The target, a histidine phosphatase family protein from Microbacteriaceae, poses a problem of mixed chemistry. Aromatic rings and prolines lie beside charged groups on its helices and loops, so an antibody Fv must cover nonpolar surface without stranding charges away from water. All structures and effects described here come from computer prediction, and none has been confirmed by experiment.

Target sequence: MSRTLHIMRHAKSDWSTGEPDHERPLNGRGRKDALAAGRYLASFGRSIDRVLSSSSTRTRETWARVEQEGVSANSIEFLDAIYEASTASALRLLREVPNDAQSVLWLGHFPTVEDLVFTLGQPDDNPAWQRISEKYPTSAIATLEFDGEWSILARESCQLIDFVIPRG

Starting design: VH: QVQLQQSGPELVRPGVSVKISCKGSGYTASFKGVHWVKQSHAESLEWIGVINYVLRFNNYNQKFKDKATMTVDISSSTAYLELARLTSEDSAIYYCARGINPYRVFEYWGQGTLVTVSS VL: DIVMTQTPKFLLVSAGDKVTITCKASQSIEGMVTWYQQKPGQSPKLLIYYASNRNAGVPDRFTGSGYGTDFTFTISTVQAEDLAVYFCQQGDDIPRTFGGGTKVEIK

Predicted starting complex, target first:
């Protein structure tokens, strides 16, 4: 059974508010781009079974705009553990996803979002690999697929399907 | 432990080509991107590009697109940089490098290959 | 191309002094700055990546900080073996680009 993992970096944030990093909100460009990311995710034609998001303001606001575009989730978790998670801790969280989930959105931060894709993706001739190697900007989404249970996630266990940089 | 061993110095005349090598050992991952960096003098480092033979792409700094050709021999774990139509501006030390993130951070460097173009 | 403006170009210091080097990027590179040390006759050596993370084996006296466009590299108590050229590098976009280097000499 094929399972889908979307790995998303939060949308562009505002540096002018004086907030602590964890509380830094989206800027105007980020709000538009998060809506565009929502349209991309909605194009898959079904709800996301689980959203695993950092607890930061910018990831929460990114999800709110994605949801505004009609993307729904069966379960949403905002976790401090994802804020500045290592690749190893991120993999542990993903391996604990229940097997009734077929689709997961990981909504997090650089550099872990990129490190996850390069760890989990099996190298092939997909041209998206070149685009990822250039830049993993805000709002970018990598889509990975794999067969089997979430507990089998390991180095090179997934196929990279797509990499998009939504812009509103 | 990752080690990158480069070929020895080259002294060449203008207008010819040179091909320098970078042999790697100790790699642990399938993503085997090899970067090339030019050092013209002590305070001038320039990224030439990256080649990844498994992903079948390369990415050149546009400044070097017509000067440099990167290739890889998988069987010998050796990357090559060919520099064409050499001029005195090509005289430099050329490094190969590989990193923690294969495309952004250069953790491992070869010892460098000095290329001298003399008239 | 993202321009990395590194200052100062040269420092002559005494052992025990604090060394501060800055890099300013021509556009935001978020935290994607890396710092290298190049001792005379040697290849560059990775010290700090992602702005503030010390590479394995790098002494505590080497630190980095910054986000966006303004980045700082510090040697808290410089030692004789720290004589080198130091470079910043941005990894946010292609082409990857380096600062112009800072030569640190110990008197």
């Amino acid at each position: 059974m094929s399972r889908t993992l979307h790995i998303m970096r939060h949308a562009k944030s505002d540096w002018s508010t004086g907030e602590p990093d964890h509380e830094r909100p989206l800027n105007g460009r980020g709000r538009k781009d998060a809506l565009a990311a929502g349209r991309y995710l909605a194009s898959f034609g079904r709800s996301i079974d689980r959203v695993l998001s950092s607890s930061s303001t910018r990831t929460r606001e990114t999800w709110a705009r994605v949801e505004q575009e009609g993307v729904s989730a069966n379960s949403i978790e905002f976790l401090d553990a994802i804020y500045e998670a290592s690749t190893a801790s991120a993999l542990r969280l993903l391996r604990e996803v229940p097997n009734d989930a077929q689709s997961v959105l990981w909504l997090g931060h650089f550099p872990t979002v990129e490190d996850l894709v390069f760890t989990l993706g099996q190298p092939d001739d997909n041209p998206a690999w070149q685009r990822i190697s250039e830049k993993y900007p805000t709002s970018a989404i990598a889509t990975l697929e794999f067969d089997g249970e979430w507990s089998i996630l390991a180095r090179e266990s997934c196929q990279l399907i797509d990499f998009v940089i939504p812009r509103g | 432990q990752v080690q990158l061993q480069q070929s020895g110095p080259e002294l060449v005349r203008p207008g010819v080509s040179v091909k320098i090598s970078c042999k790697g050992s100790g790699y642990t991952a399938s993503f085997k991107g090899v970067h090339w960096v030019k050092q013209s003098h002590a305070e001038s480092l320039e990224w030439i590009g990256v080649i990844n033979y498994v992903l079948r792409f390369n990415n050149y700094n546009q400044k070097f697109k017509d000067k440099a050709t990167m290739t890889v021999d998988i069987s010998s774990s050796t990357a090559y940089l060919e520099l064409a139509r050499l001029t005195s501006e090509d005289s430099a030390i050329y490094y190969c490098a590989r990193g923690i993130n294969p495309y952004r951070v250069f953790e491992y460097w070869g010892q460098g290959t000095l290329v001298t173009v003399s008239s | 191309d993202i321009v990395m403006t590194q200052t100062p170009k040269f420092l002559l210091v005494s052992a025990g002094d604090k060394v501060t080097i800055t890099c300013k990027a021509s556009q935001s590179i978020e935290g994607m700055v890396t710092w290298y040390q190049q001792k005379p006759g040697q290849s560059p050596k990775l010290l700090i990546y992602y702005a503030s993370n010390r590479n394995a084996g790098v002494p505590d006296r080497f630190t980095g900080s910054g986000y966006g466009t303004d980045f700082t590299f510090t040697i808290s108590t410089v030692q004789a073996e720290d004589l080198a050229v130091y470079f910043c590098q941005q990894g946010d976009d292609i082409p990857r680009t380096f600062g112009g280097g800072t030569k640190v000499e110990i008197k």

Numbering is sequential along each chain. Binder residues are labelled heavy-chain or light-chain, and each candidate is compared with the baseline, the best design so far.

The first candidate combines heavy-chain F57L and R104I, and it is predicted to bind far worse. In the baseline, heavy-chain F57 rests against target W129, Q130 and S133, while heavy-chain R104 lies along target F110 and forms a salt bridge with E114. Isoleucine cannot make that bridge, which may help explain why no reliable pose emerges.

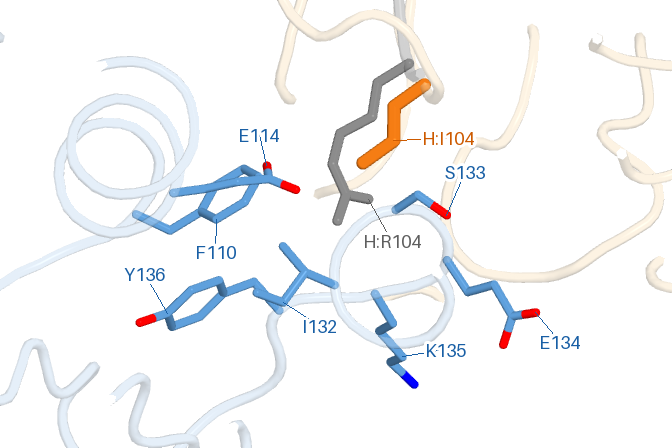
Heavy-chain R104I near target F110 and E114, with the old side chain gray, the new one orange and target residues blue. Throughout, dashed lines are the polar contacts of just the one model drawn; the description keeps to bonds found in a majority of the models.

With heavy-chain F57H and R104Y, predicted affinity falls steeply. The placement of the binder is again uncertain. Tyrosine could in principle cover target F110, but it offers E114 no positive charge, and histidine makes the other position more polar.

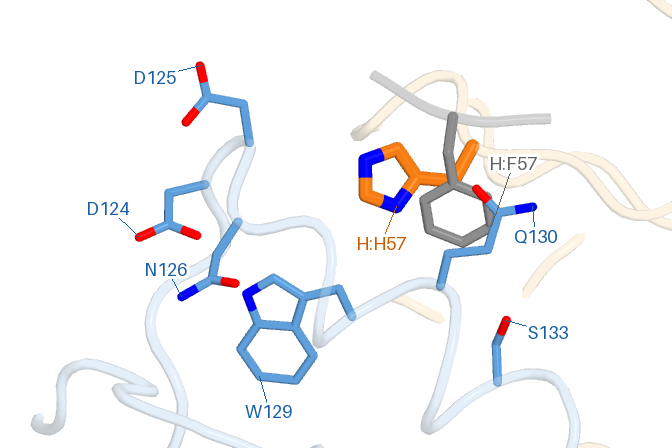
Heavy-chain F57H beside target W129, Q130 and S133.

Pairing heavy-chain F57L with N101P gives a candidate that ranks lower. The leucine only grazes the target residues that the phenylalanine covered. The proline trades a hydrogen bond to target E114 for contact with F118, and heavy-chain P102 moves into the interface as Y103 leaves F118. A pose survives here, hinting that the arginine edit contributed to the first candidate's collapse.

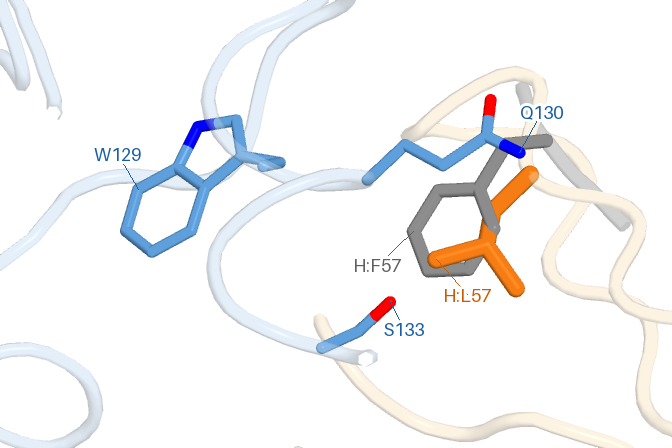
Heavy-chain F57L with target W129, Q130 and S133.

Heavy-chain F31Y and F57L together make the modelled interface deteriorate. Heavy-chain F31 sits among target F118, G121, P123 and W129, whereas the tyrosine lies against R155 and hydrogen-bonds to it. The leucine just brushes target Q130. The new polar contact does not appear to repay the lost nonpolar coverage.

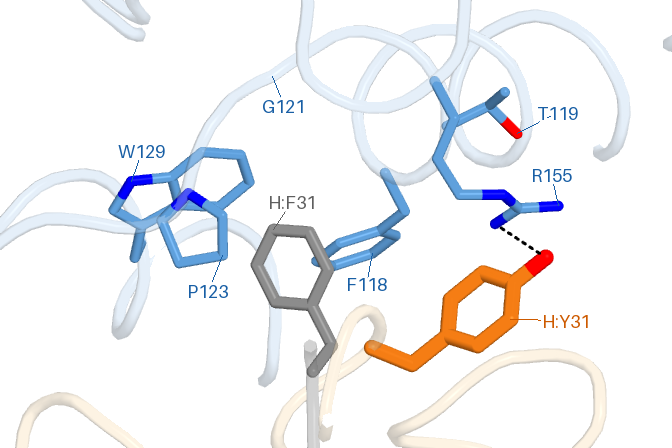
Heavy-chain F31Y among target F118, P123, W129 and R155.

A candidate bearing heavy-chain L55D and Y103H ranks far lower. The original leucine covers target P123 and W129, and the tyrosine meets F118 and S133. No dependable pose remains, plausibly because both replacements bring polar groups to a nonpolar patch, with the aspartate also near acidic target D124 and D125.

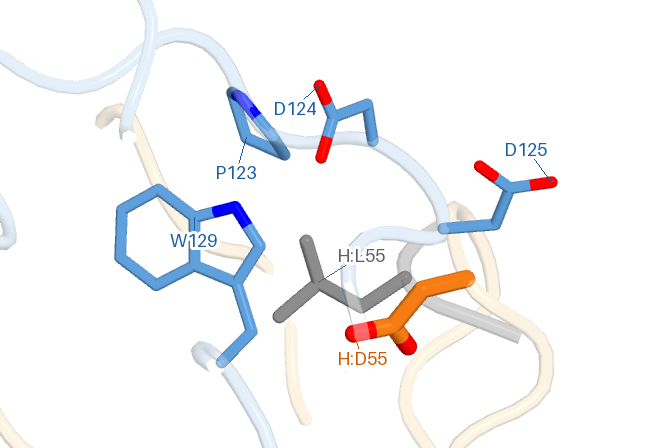
Heavy-chain L55D near target P123, D124, D125 and W129.

Heavy-chain F31W with light-chain R96Y is predicted to bind worse. The tryptophan leaves the phenylalanine's site and only skims target R155. The tyrosine hardly reaches target S133, giving up the arginine's hydrogen bonds to the backbone of S133 and E134. Heavy-chain L55 and P102 find new contacts, apparently too little to compensate.

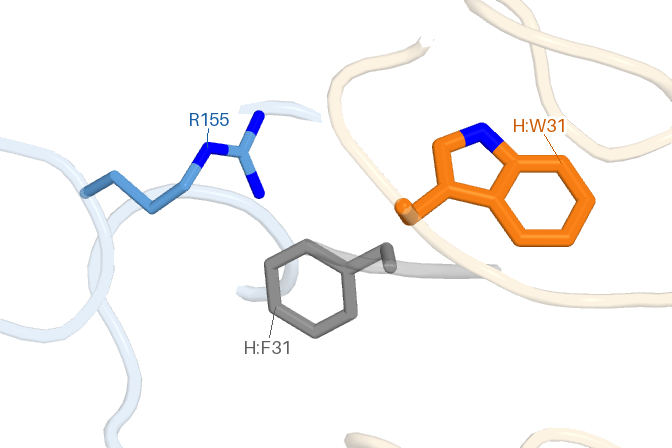
Heavy-chain F31W and target R155, with the old binder overlaid on the new pose.

When heavy-chain F57D accompanies N101G, the modelled interface deteriorates severely. No trustworthy structure is available to interpret. Aspartate is a poor substitute for a ring against target W129, and glycine removes the side chain that hydrogen-bonded to E114, so either could contribute.

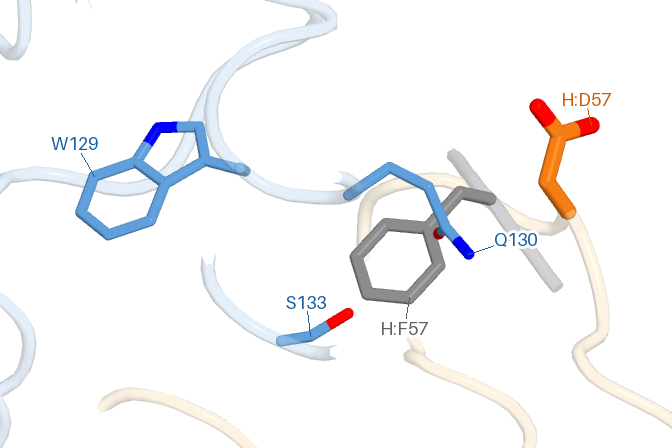
Heavy-chain F57D facing target W129, Q130 and S133.

The next candidate carries heavy-chain L55A and R104L with light-chain Y50A and I94P, and its predicted affinity drops sharply. The edits remove the salt bridge to target E114 and shrink side chains that met P123, W129, P111 and E134. The binder has no well-defined pose, and the loss cannot be assigned to any single edit.

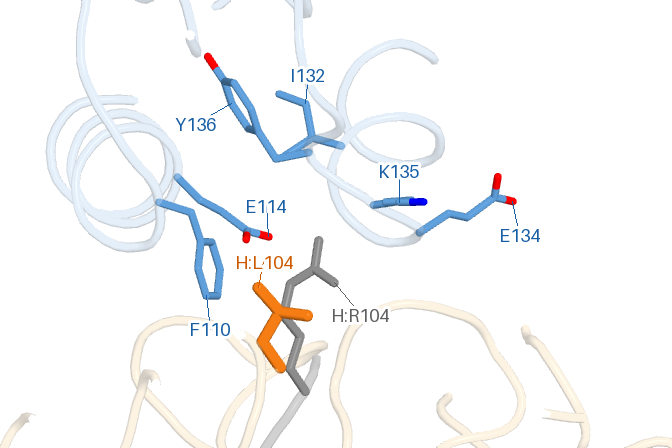
Heavy-chain R104L near target F110 and E114.

Heavy-chain F57W and Y103W leave the ranking about the same. Each tryptophan keeps its predecessor's partners: target W129, Q130 and S133 for the first, F118 and S133 for the second. Light-chain Y50 also reaches target F110. Larger rings seem to fit without adding an advantage, and the starting design remains the baseline.

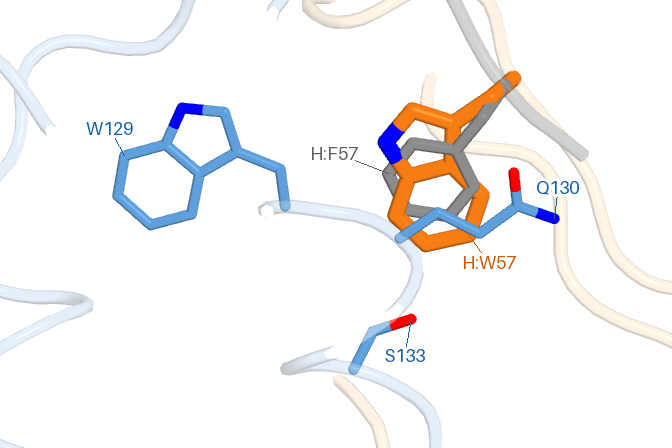
Heavy-chain F57W against target W129, Q130 and S133.

Combining heavy-chain L55F and Y103L with light-chain V33I and I94L raises predicted affinity. The phenylalanine adds target F118 to the old contacts with P123 and W129, and heavy-chain F57 now reaches F118 too. Heavy-chain L103 keeps target F118 and S133 and gains E114. Light-chain L94 still meets target E134, while light-chain I33, like the valine, makes no lasting contact. Fuller enclosure of F118 may outweigh the loss of light-chain R96's hydrogen bonds and of heavy-chain F31's contact with W129. This candidate becomes the baseline.

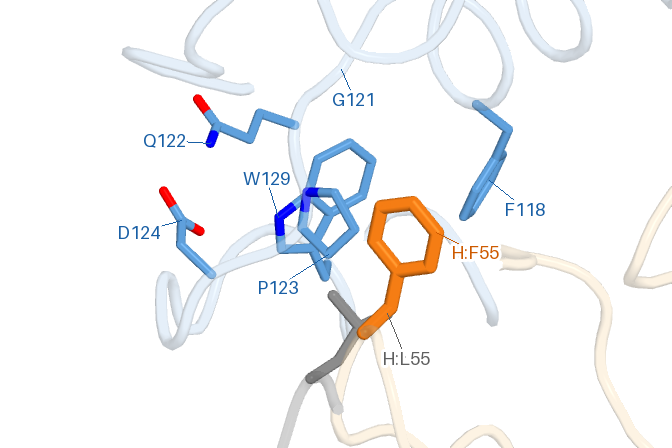
Heavy-chain L55F among target F118, P123 and W129.

On that background, heavy-chain F57L with N101S ranks lower. The leucine touches target W129 and Q130 but gives up F118 and S133. The serine loses the hydrogen bond to target E114 and scarcely reaches D115. Heavy-chain K32 gains a hydrogen bond to the target's F118 backbone, seemingly an inadequate exchange.

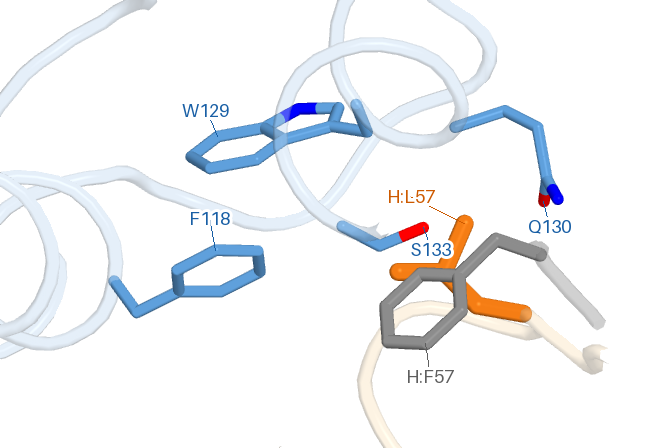
Heavy-chain F57L with target F118, W129, Q130 and S133.

Predicted affinity falls with heavy-chain L103K and light-chain Y50V. Neither new residue holds a contact, so the leucine's coverage of target E114, F118 and S133 disappears along with the tyrosine's coverage of P111. Although lysine might seem a natural partner for E114, no salt bridge forms.

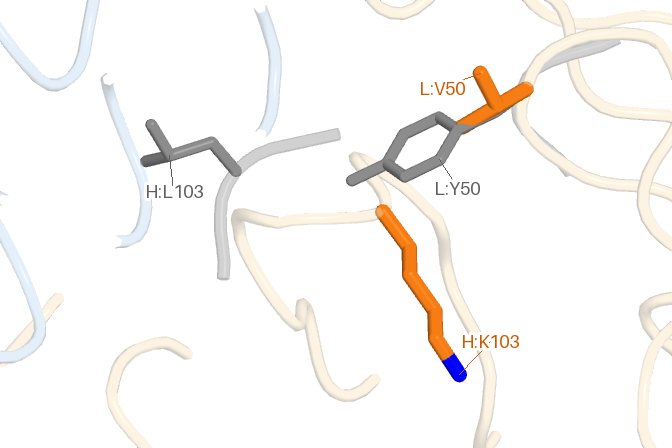
Heavy-chain L103K and light-chain Y50V, with the old binder overlaid on the new pose and no target residue near enough to draw.

Heavy-chain F31E and V54L produce a candidate that is predicted to bind better. The glutamate abandons the ring's contact with target F118 and gains no steady partner, while the leucine meets P123 just as the valine did. The contacts do not explain the gain, though they suggest that this baseline can spare the ring. Both edits are carried forward.

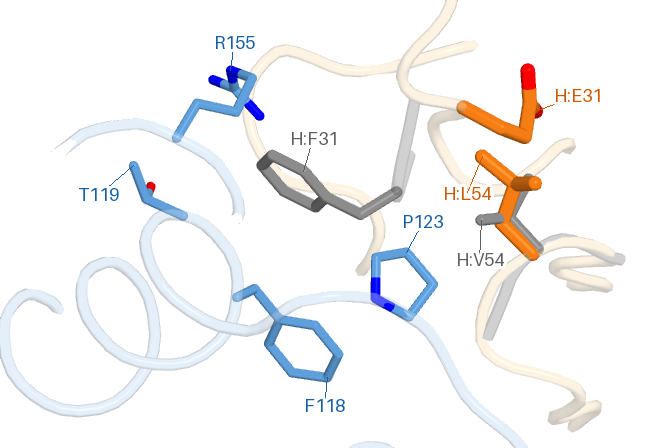
Heavy-chain V54L and F31E near target F118, P123 and R155.

With heavy-chain F57L and light-chain M32A, the modelled interface deteriorates. The leucine keeps target Q130 and S133 but loses F118. The alanine still touches target F110, presumably covering less of it than methionine did.

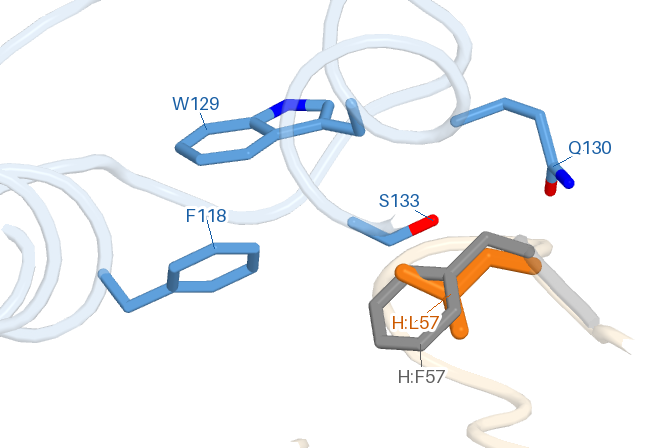
Heavy-chain F57L beside target F118, W129, Q130 and S133.

Heavy-chain P102V with light-chain G31K ranks higher. Neither original residue has a persistent contact, but the lysine now lies against target P111 and the valine lightly touches D115. Elsewhere, heavy-chain A29 meets target R155, heavy-chain S30 hydrogen-bonds to E156 and heavy-chain K32 rests on F118, while heavy-chain N101 loses a hydrogen bond to D115. The benefit may therefore come from a broader resettling of the loops. Both edits are kept.

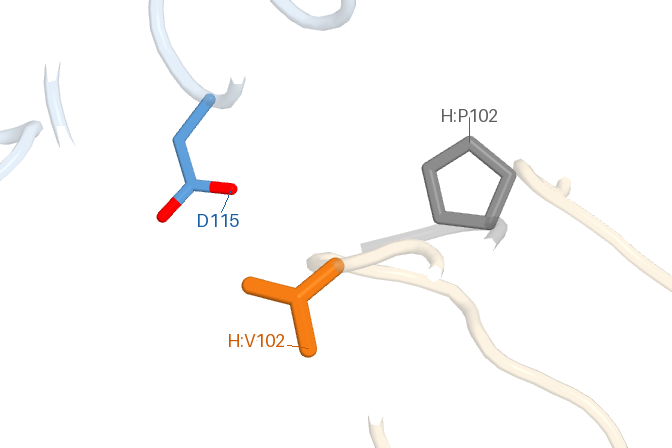
Heavy-chain P102V and target D115, with the old binder overlaid on the new pose.

This last candidate is the best overall, with a confidently modelled interface and a predicted affinity far above the start. It carries heavy-chain F31E, V54L, L55F, P102V and Y103L, and light-chain G31K, V33I and I94L.

Final design: VH: QVQLQQSGPELVRPGVSVKISCKGSGYTASEKGVHWVKQSHAESLEWIGVINYLFRFNNYNQKFKDKATMTVDISSSTAYLELARLTSEDSAIYYCARGINVLRVFEYWGQGTLVTVSS VL: DIVMTQTPKFLLVSAGDKVTITCKASQSIEKMITWYQQKPGQSPKLLIYYASNRNAGVPDRFTGSGYGTDFTFTISTVQAEDLAVYFCQQGDDLPRTFGGGTKVEIK

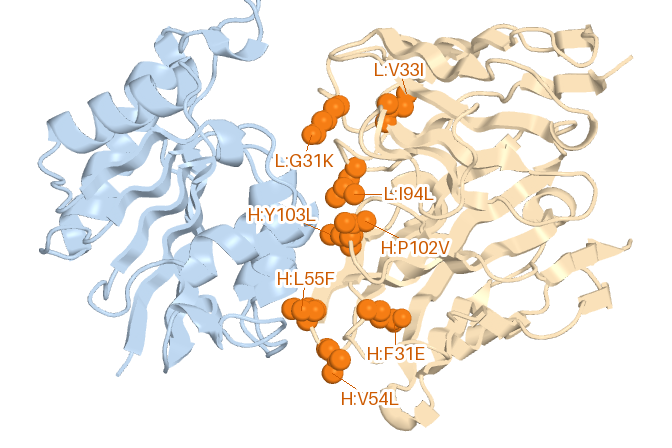
The final complex, with the target pale blue, the binder pale orange and side chains that differ from the start as orange spheres.

For this target, the predictions favor a nonpolar cover over F118, P123, W129 and S133. That means phenylalanine at heavy-chain 55, a large aromatic at heavy-chain 57 and leucine at heavy-chain 54 and 103, although position 103 also tolerates tyrosine or tryptophan. They favor keeping heavy-chain R104, whose length and charge suit target F110 and E114 together. Around this core, light-chain K31, M32 and Y50 cover target P111 and F110, light-chain E30 pairs with R9, and heavy-chain S30, N58, N59 and N101 supply hydrogen bonds.

The predictions disfavor candidates with charged or polar replacements at heavy-chain 55, 57 or 103, leucine at heavy-chain 57, an uncharged residue at heavy-chain 104, larger rings at heavy-chain 31, or small side chains at light-chain 32 and 50. Because every edit came with at least one other, these preferences are inferences from recurring combinations.